# Shaping a minibinder for a RelE/ParE family toxin

The target, a type II toxin-antitoxin system RelE/ParE family toxin from Clostridia, presented a chemically mixed site, with hydrophobic side chains lying among acidic and basic ones. A 94-residue minibinder had to cover the nonpolar surface without stranding charges away from water. All structures and changes in binding described here came from computation, not experiment.

Target sequence: MRRKIRFRRTHTYNEELLNIREFNRELAEQIEEKREYFERCLTNPPYLPSPGLNMETLEGKITRPDWLRGYPKLYSFRVNKYARVIFWWAEDGTCEYLFPFAKHYRRS

Starting binder, the initial running best: MSESEFRRFARRFLFGVRYVLAMVLFMGDDENAKKITESDIEFLDDIERKLVKGVSPEQLKEFYKQIKERSPSAFKLLIDSIGDDPKLLKFLEQ

This is the structural model for those sequences.
Amino acid sequence: MRRKIRFRRTHTYNEELLNIREFNRELAEQIEEKREYFERCLTNPPYLPSPGLNMETLEGKITRPDWLRGYPKLYSFRVNKYARVIFWWAEDGTCEYLFPFAKHYRRS
Amino acid sequence: MSESEFRRFARRFLFGVRYVLAMVLFMGDDENAKKITESDIEFLDDIERKLVKGVSPEQLKEFYKQIKERSPSAFKLLIDSIGDDPKLLKFLEQ
Repeated sequence: MRRKIRFRRTHTYNEELLNIREFNRELAEQIEEKREYFERCLTNPPYLPSPGLNMETLEGKITRPDWLRGYPKLYSFRVNKYARVIFWWAEDGTCEYLFPFAKHYRRS
Repeated sequence: MSESEFRRFARRFLFGVRYVLAMVLFMGDDENAKKITESDIEFLDDIERKLVKGVSPEQLKEFYKQIKERSPSAFKLLIDSIGDDPKLLKFLEQ
């Protein structure tokens, strides 16, 4: 039985995804594939992120940077060892994706 | 340099600074992220705030230099994010 959940990609999420795609198309595709998998996990039994998503909450930090300060609780899920997606739950129950972040292999 | 090209550079650099801060918050086991202090976080947050408000080309190059001098670990993470943009790197290293 599929559970109904609203998901939304923010403007900032879409901007950074385009930046990633410009320089690493495969990584941008992996991010979106994992996001879609995350949505399937939440909307289908058992309605939980799989362990491989390594979903984490921001805990115990005293200081947040300004662009993340307006969110009561932040979460992330793992795309691969170099990339995560930051999201939160809006008051209306919407899952909003705020920022994908990824390490680029070739330039470090 | 055209105004549109600089606007792209500034936006790319802003996302690079946000990447460093996100690594500290969410990837604390990373060998570079774990070396970034609370003082470094405040410094980077101040840079992020200024970048959002708007900066000059000279300020952008100064921020790059300050990050490099202040924290090799933060600089490494910044390069992990922006280092595949050769035009931006050429500009920052002038």

## 1. L25->Y and D84->F

This variant left predicted binding about the same and was not kept. Binder L25 had touched target L58 and P65; tyrosine reached further along that loop, hydrogen bonding to R64 and the L58 backbone. Binder F84 gave up a hydrogen bond to target H104 but added packing against Y105 and R106. Losses elsewhere, including binder D45's salt bridge to target R69, may have offset these gains.

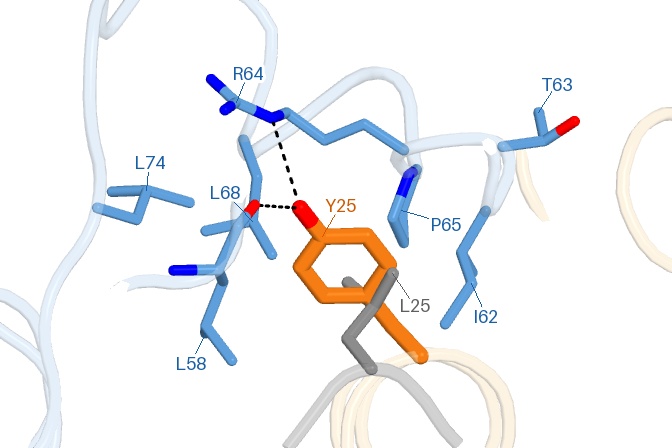
L25->Y beside target L58 and I62 to P65, with the old side chain gray, the new one orange and target residues blue. In every panel, a dashed line is a polar contact in that particular model; only those that persist from model to model count as bonds in the text.

## 2. D45->W

Predicted binding was far weaker with D45->W, and no reliable complex emerged. On binder helix 2, aspartate had formed a salt bridge with target R69 and a hydrogen bond to the D66 backbone. Tryptophan removed that charge and was probably too bulky.

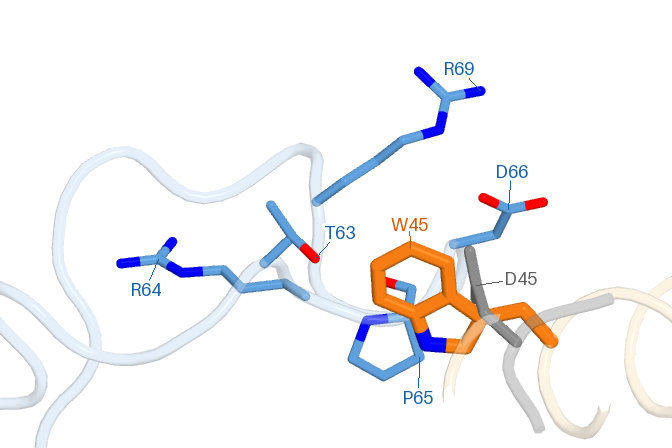
D45->W beside target P65, D66 and R69.

## 3. F15->A and D45->F

Together, these substitutions weakened predicted binding. Binder F15, on helix 1, had lain against target T12, E15, E16 and F99, whereas alanine made no lasting contact. Binder F45 rested on target T63, R64 and P65 without the aspartate's polar bonds. Either loss could have been responsible.

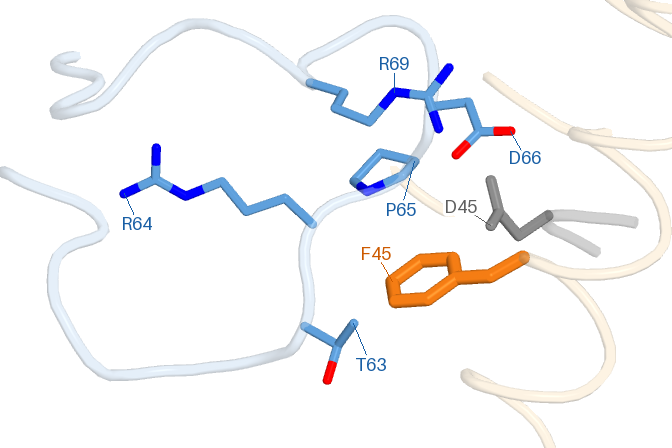
D45->F beside target T63 to D66 and R69.

## 4. A22->G and F26->D

The pair gave much weaker predicted binding and no dependable pose. Binder A22 had touched target F101, while binder F26 sat among target L58, L74, S76, I86 and F101. Aspartate would be costly to bury in that largely hydrophobic pocket, and glycine may also have loosened helix 1.

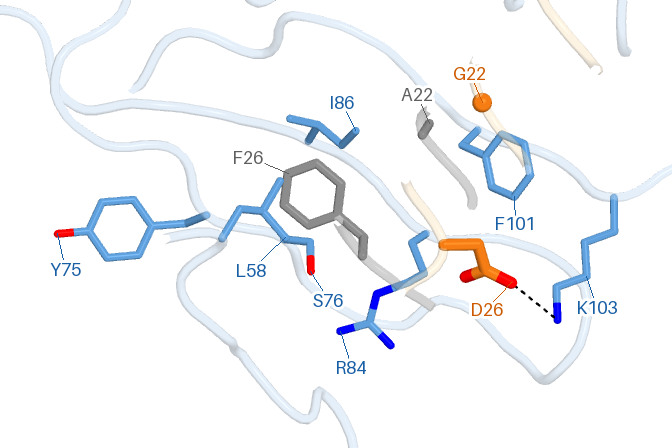
F26->D and A22->G near target L58, S76, I86 and F101.

## 5. F26->H and I79->V

Predicted binding weakened here too. Binder H26 hydrogen bonded to target S76 and touched R84, but no longer reached L74 or I86, suggesting that a polar bond was poor payment for hydrophobic packing. Binder I79 had only grazed target R107, and valine made no persistent contact.

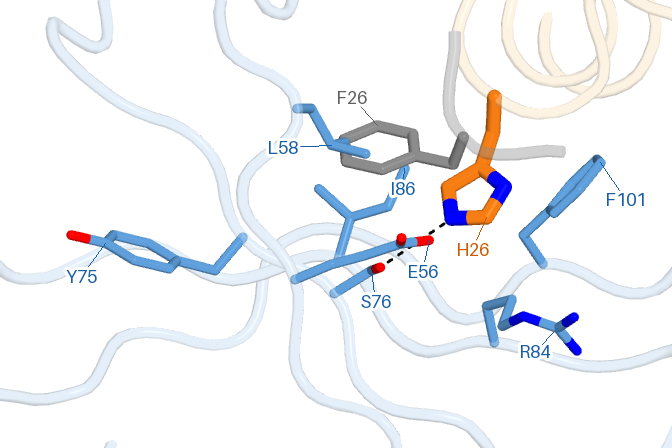
F26->H among target L58, S76, R84, I86 and F101.

## 6. R12->Y and M27->Y

The two tyrosines made predicted binding weaker. Binder position 12 left target N19 and merely brushed E22 and F23. Binder position 27 kept target F101 but exchanged R84 for K103. Neighboring contacts shifted as well, with binder F26 losing target L74, so the rings may have unsettled helix 1.

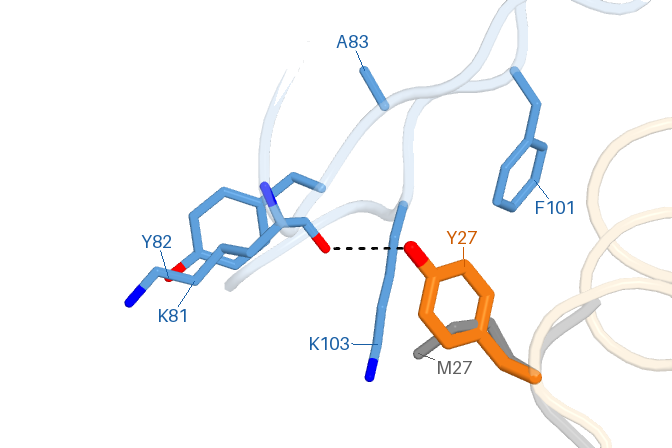
M27->Y near target F101 and K103, with the old binder laid onto the new pose.

## 7. M23->V and G83->Y

This combination also had weaker predicted binding. Binder V23 still touched target F101, and binder Y83 reached target R106, where glycine had made no regular contact. However, binder D84 lost its hydrogen bond to target H104, and binder D85 left target F23. The tyrosine may have displaced that loop, though valine also suits helices less well than methionine.

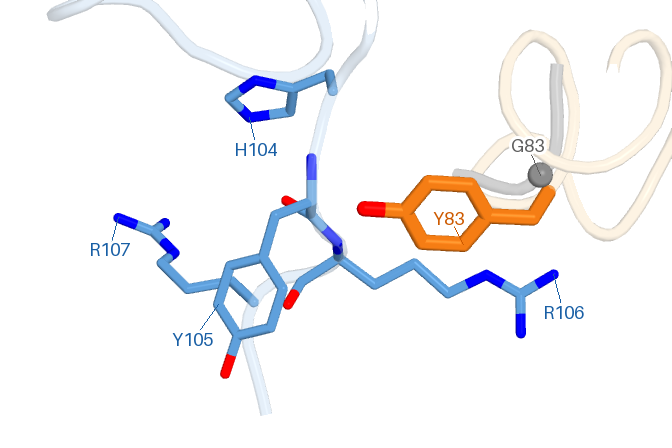
G83->Y beside target H104 to R107.

## 8. R70->A and I79->M

Predicted binding became stronger, and this variant became the running best. Binder position 70, on helix 3, had no stable target contact before or after, and position 79 lost its faint touch on target R107. Binder E48 no longer sat near the like-charged target D66, but that had also happened in variant 5. The contacts did not clearly explain the gain.

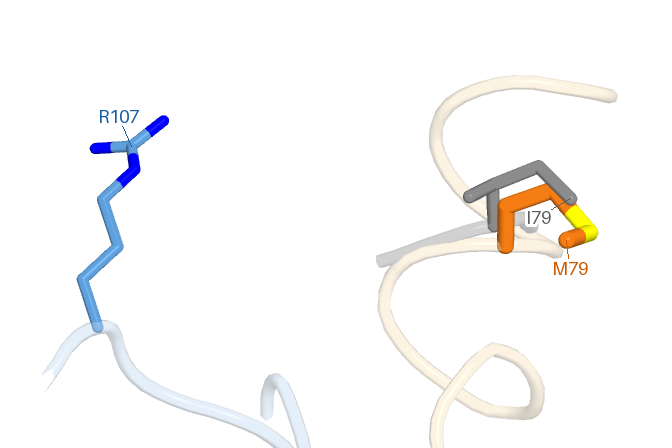
I79->M near target R107.

## 9. R11->Y

On its own, R11->Y made predicted binding far weaker. Binder R11 had formed a salt bridge with target E15. Tyrosine lay against that glutamate but could not balance its charge, and binder F15 lost contact with it too. This acidic part of the target helix appeared to need a positive partner.

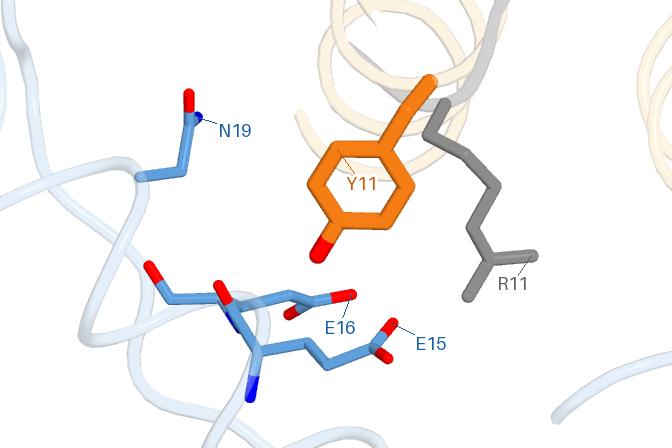
R11->Y beside target E15, E16 and N19.

## 10. F26->E and D84->Y

Weaker predicted binding followed these substitutions. Binder E26 gained a salt bridge to target R84 and a hydrogen bond to S76, but lost L74 and I86 and came near the negative E56. Binder Y84 touched target F23 and H104, as aspartate had, so the pocket seemed the likelier source of the cost.

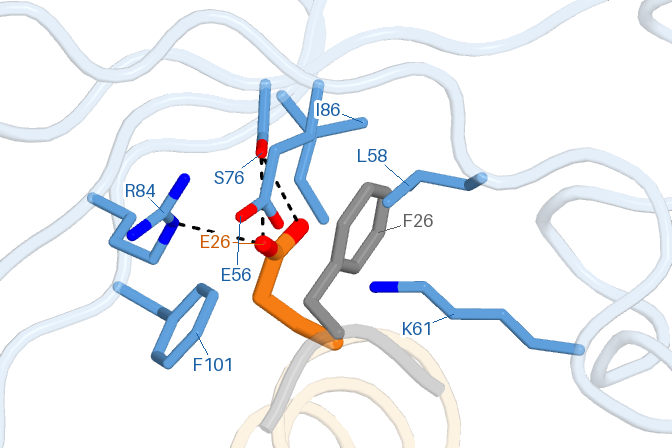
F26->E among target E56, L58, S76, R84, I86 and F101.

## 11. L21->D

L21->D strengthened predicted binding and was carried into the running best. Leucine, on binder helix 1, had touched only target P65. Aspartate kept that contact, added packing against target W67 and hydrogen bonded to it. Tryptophan's ring NH is a good donor for a carboxylate, which plausibly explains the gain.

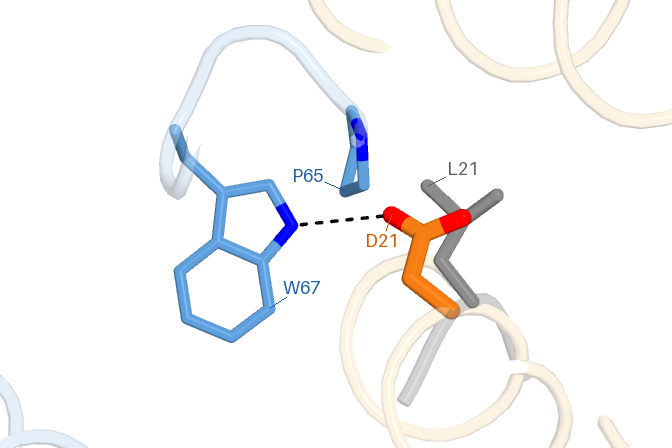
L21->D beside target P65 and W67.

## 12. F15->L and D84->Y

With this pair, predicted binding was stronger, and both substitutions joined the running best. Binder L15 retained target E15 and E16 but gave up T12 and F99. Nearby, binder R12 gained a hydrogen bond to target N19 and a salt bridge to E22, and binder A22 reached target F99. Leucine may have let helix 1 settle while keeping contact that alanine had lacked. Binder Y84 stayed on target F23 and traded a hydrogen bond to H104 for packing. Neither substitution was tested alone.

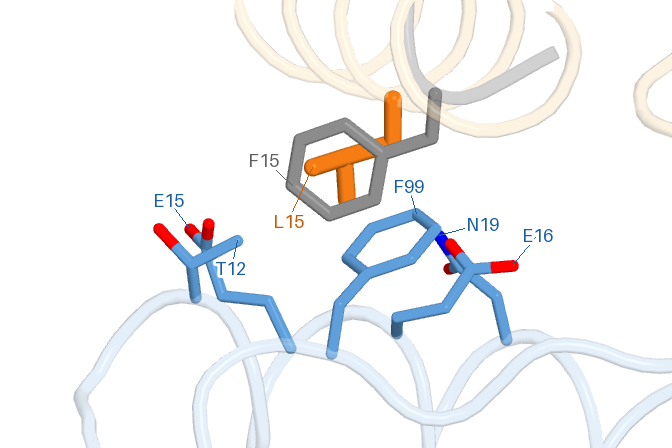
F15->L near target T12, E15, E16, N19 and F99.

## 13. A10->S

Predicted binding was essentially unchanged by A10->S, and the running best stood. Neither side chain at this binder position engaged the target consistently, so the hydroxyl apparently had little to offer. Binder Y84 lost its packing against target H104 without evident cost.

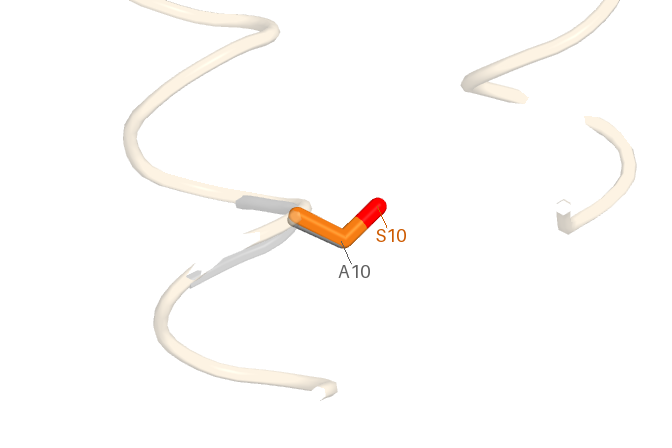
A10->S, with no target residue close enough to draw.

## 14. F26->Y and I41->P

These substitutions made predicted binding much weaker, leaving no trustworthy pose. Tyrosine added a hydroxyl to the binder ring enclosed by target L58, L74, Y75, S76, I86 and F101. Proline replaced binder I41, which had touched target P65, and could have disrupted helix 2. The two effects could not be separated.

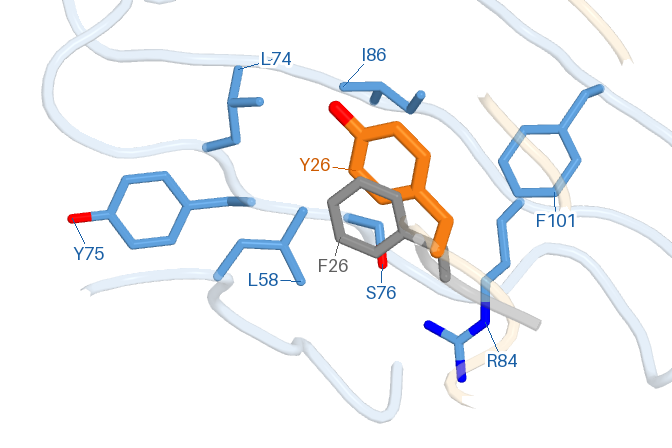
F26->Y near target L58, L74, I86 and F101, with the variant laid onto the earlier design's pose.

## 15. E38->R and D80->E

Far weaker predicted binding resulted, again without a credible complex. Binder E38, on helix 2, had hydrogen bonded to target T63, whereas binder D80 only skimmed target H104. The charge reversal at 38 seemed the more probable cause, although it was not isolated.

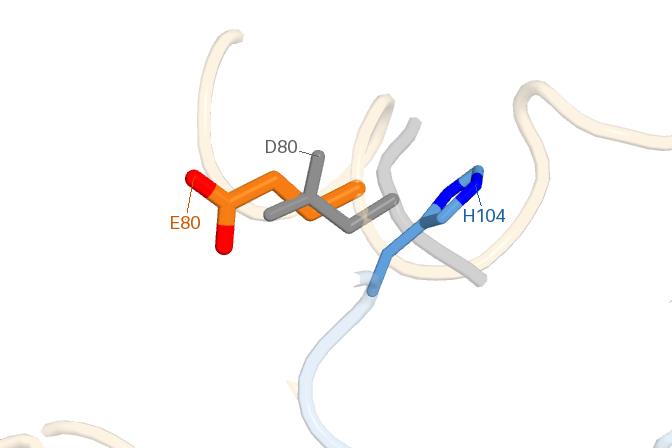
D80->E near target H104, with the variant laid onto the earlier design's pose.

## 16. D21->Y and I41->D

This variant's predicted binding was far weaker, and its placement was uncertain. Binder position 21 lost the carboxylate that had bonded to target W67, while position 41 exchanged a hydrophobic partner for target P65 for a charge. Either could have spoiled the fit against that loop.

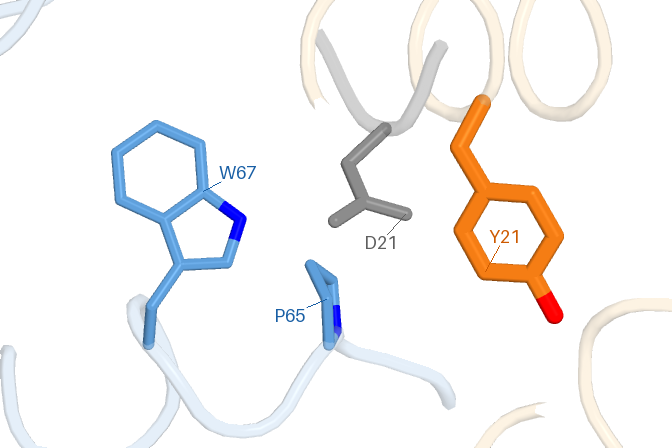
D21->Y near target P65 and W67, with the variant laid onto the earlier design's pose.

## 17. F26->R

F26->R alone made predicted binding much weaker, and no convincing pose was found. It replaced the binder ring nestled among target L58, L74, I86 and F101 with a long, positive side chain, close to target R84. Burial of charge and repulsion were both plausible costs, consistent with the pocket preferring a nonpolar occupant.

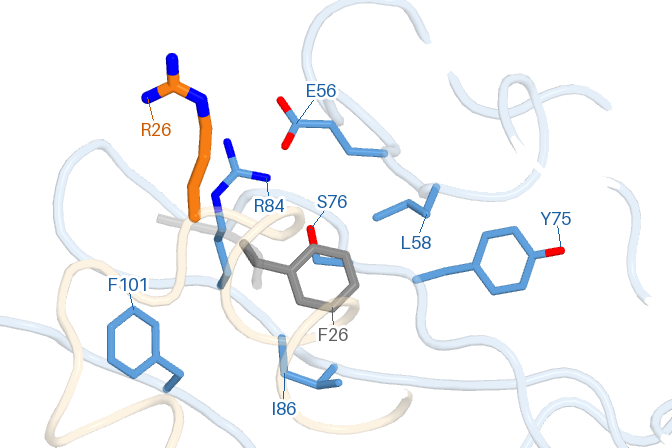
F26->R among target L58, S76, R84, I86 and F101.

## The final design

The best design overall was variant 12, carrying F15->L, L21->D, R70->A, I79->M and D84->Y. Its predicted binding was far stronger than the starting binder's, and its interface was modelled with confidence.

Final sequence: MSESEFRRFARRFLLGVRYVDAMVLFMGDDENAKKITESDIEFLDDIERKLVKGVSPEQLKEFYKQIKEASPSAFKLLMDSIGYDPKLLKFLEQ

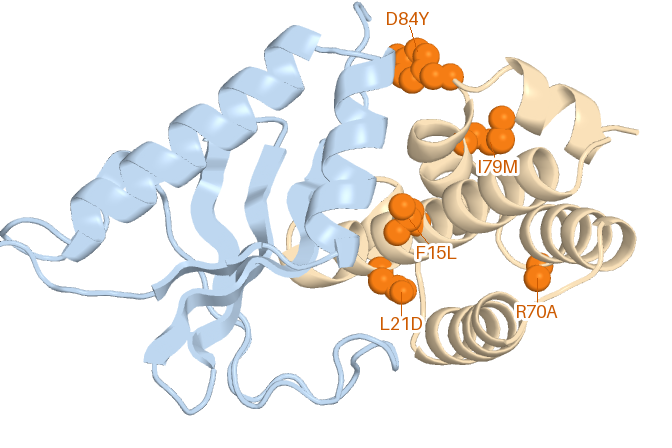
The final complex, with the target pale blue, the binder pale orange and side chains that differ from the start as orange spheres.

## What this target wanted

The predictions favored a hydrophobic center with specifically paired polar edges. Binder F26 filled the pocket around target L58, L74, I86 and F101, while binder Y19, A22, M23 and M27 also covered target F101. Every variant replacing F26 had weaker predicted binding, though only arginine was tested alone.

Along the target helix, the predictions favored arginine at binder position 11 for target E15, with binder R12 reaching target N19 and E22. Along the target loop, they favored aspartate at binder 21 for target W67 and at binder 45 for target R69. Support was less direct for binder E38 beside target T63 and the hydrophobic binder I41 against target P65. Leucine at binder 15 and tyrosine at binder 84 were favored as a pair.

The substitutions to avoid, by these predictions, were those that put polarity or charge into the central pocket, or replaced the salt-bridging binder R11 or D45 with an aromatic ring.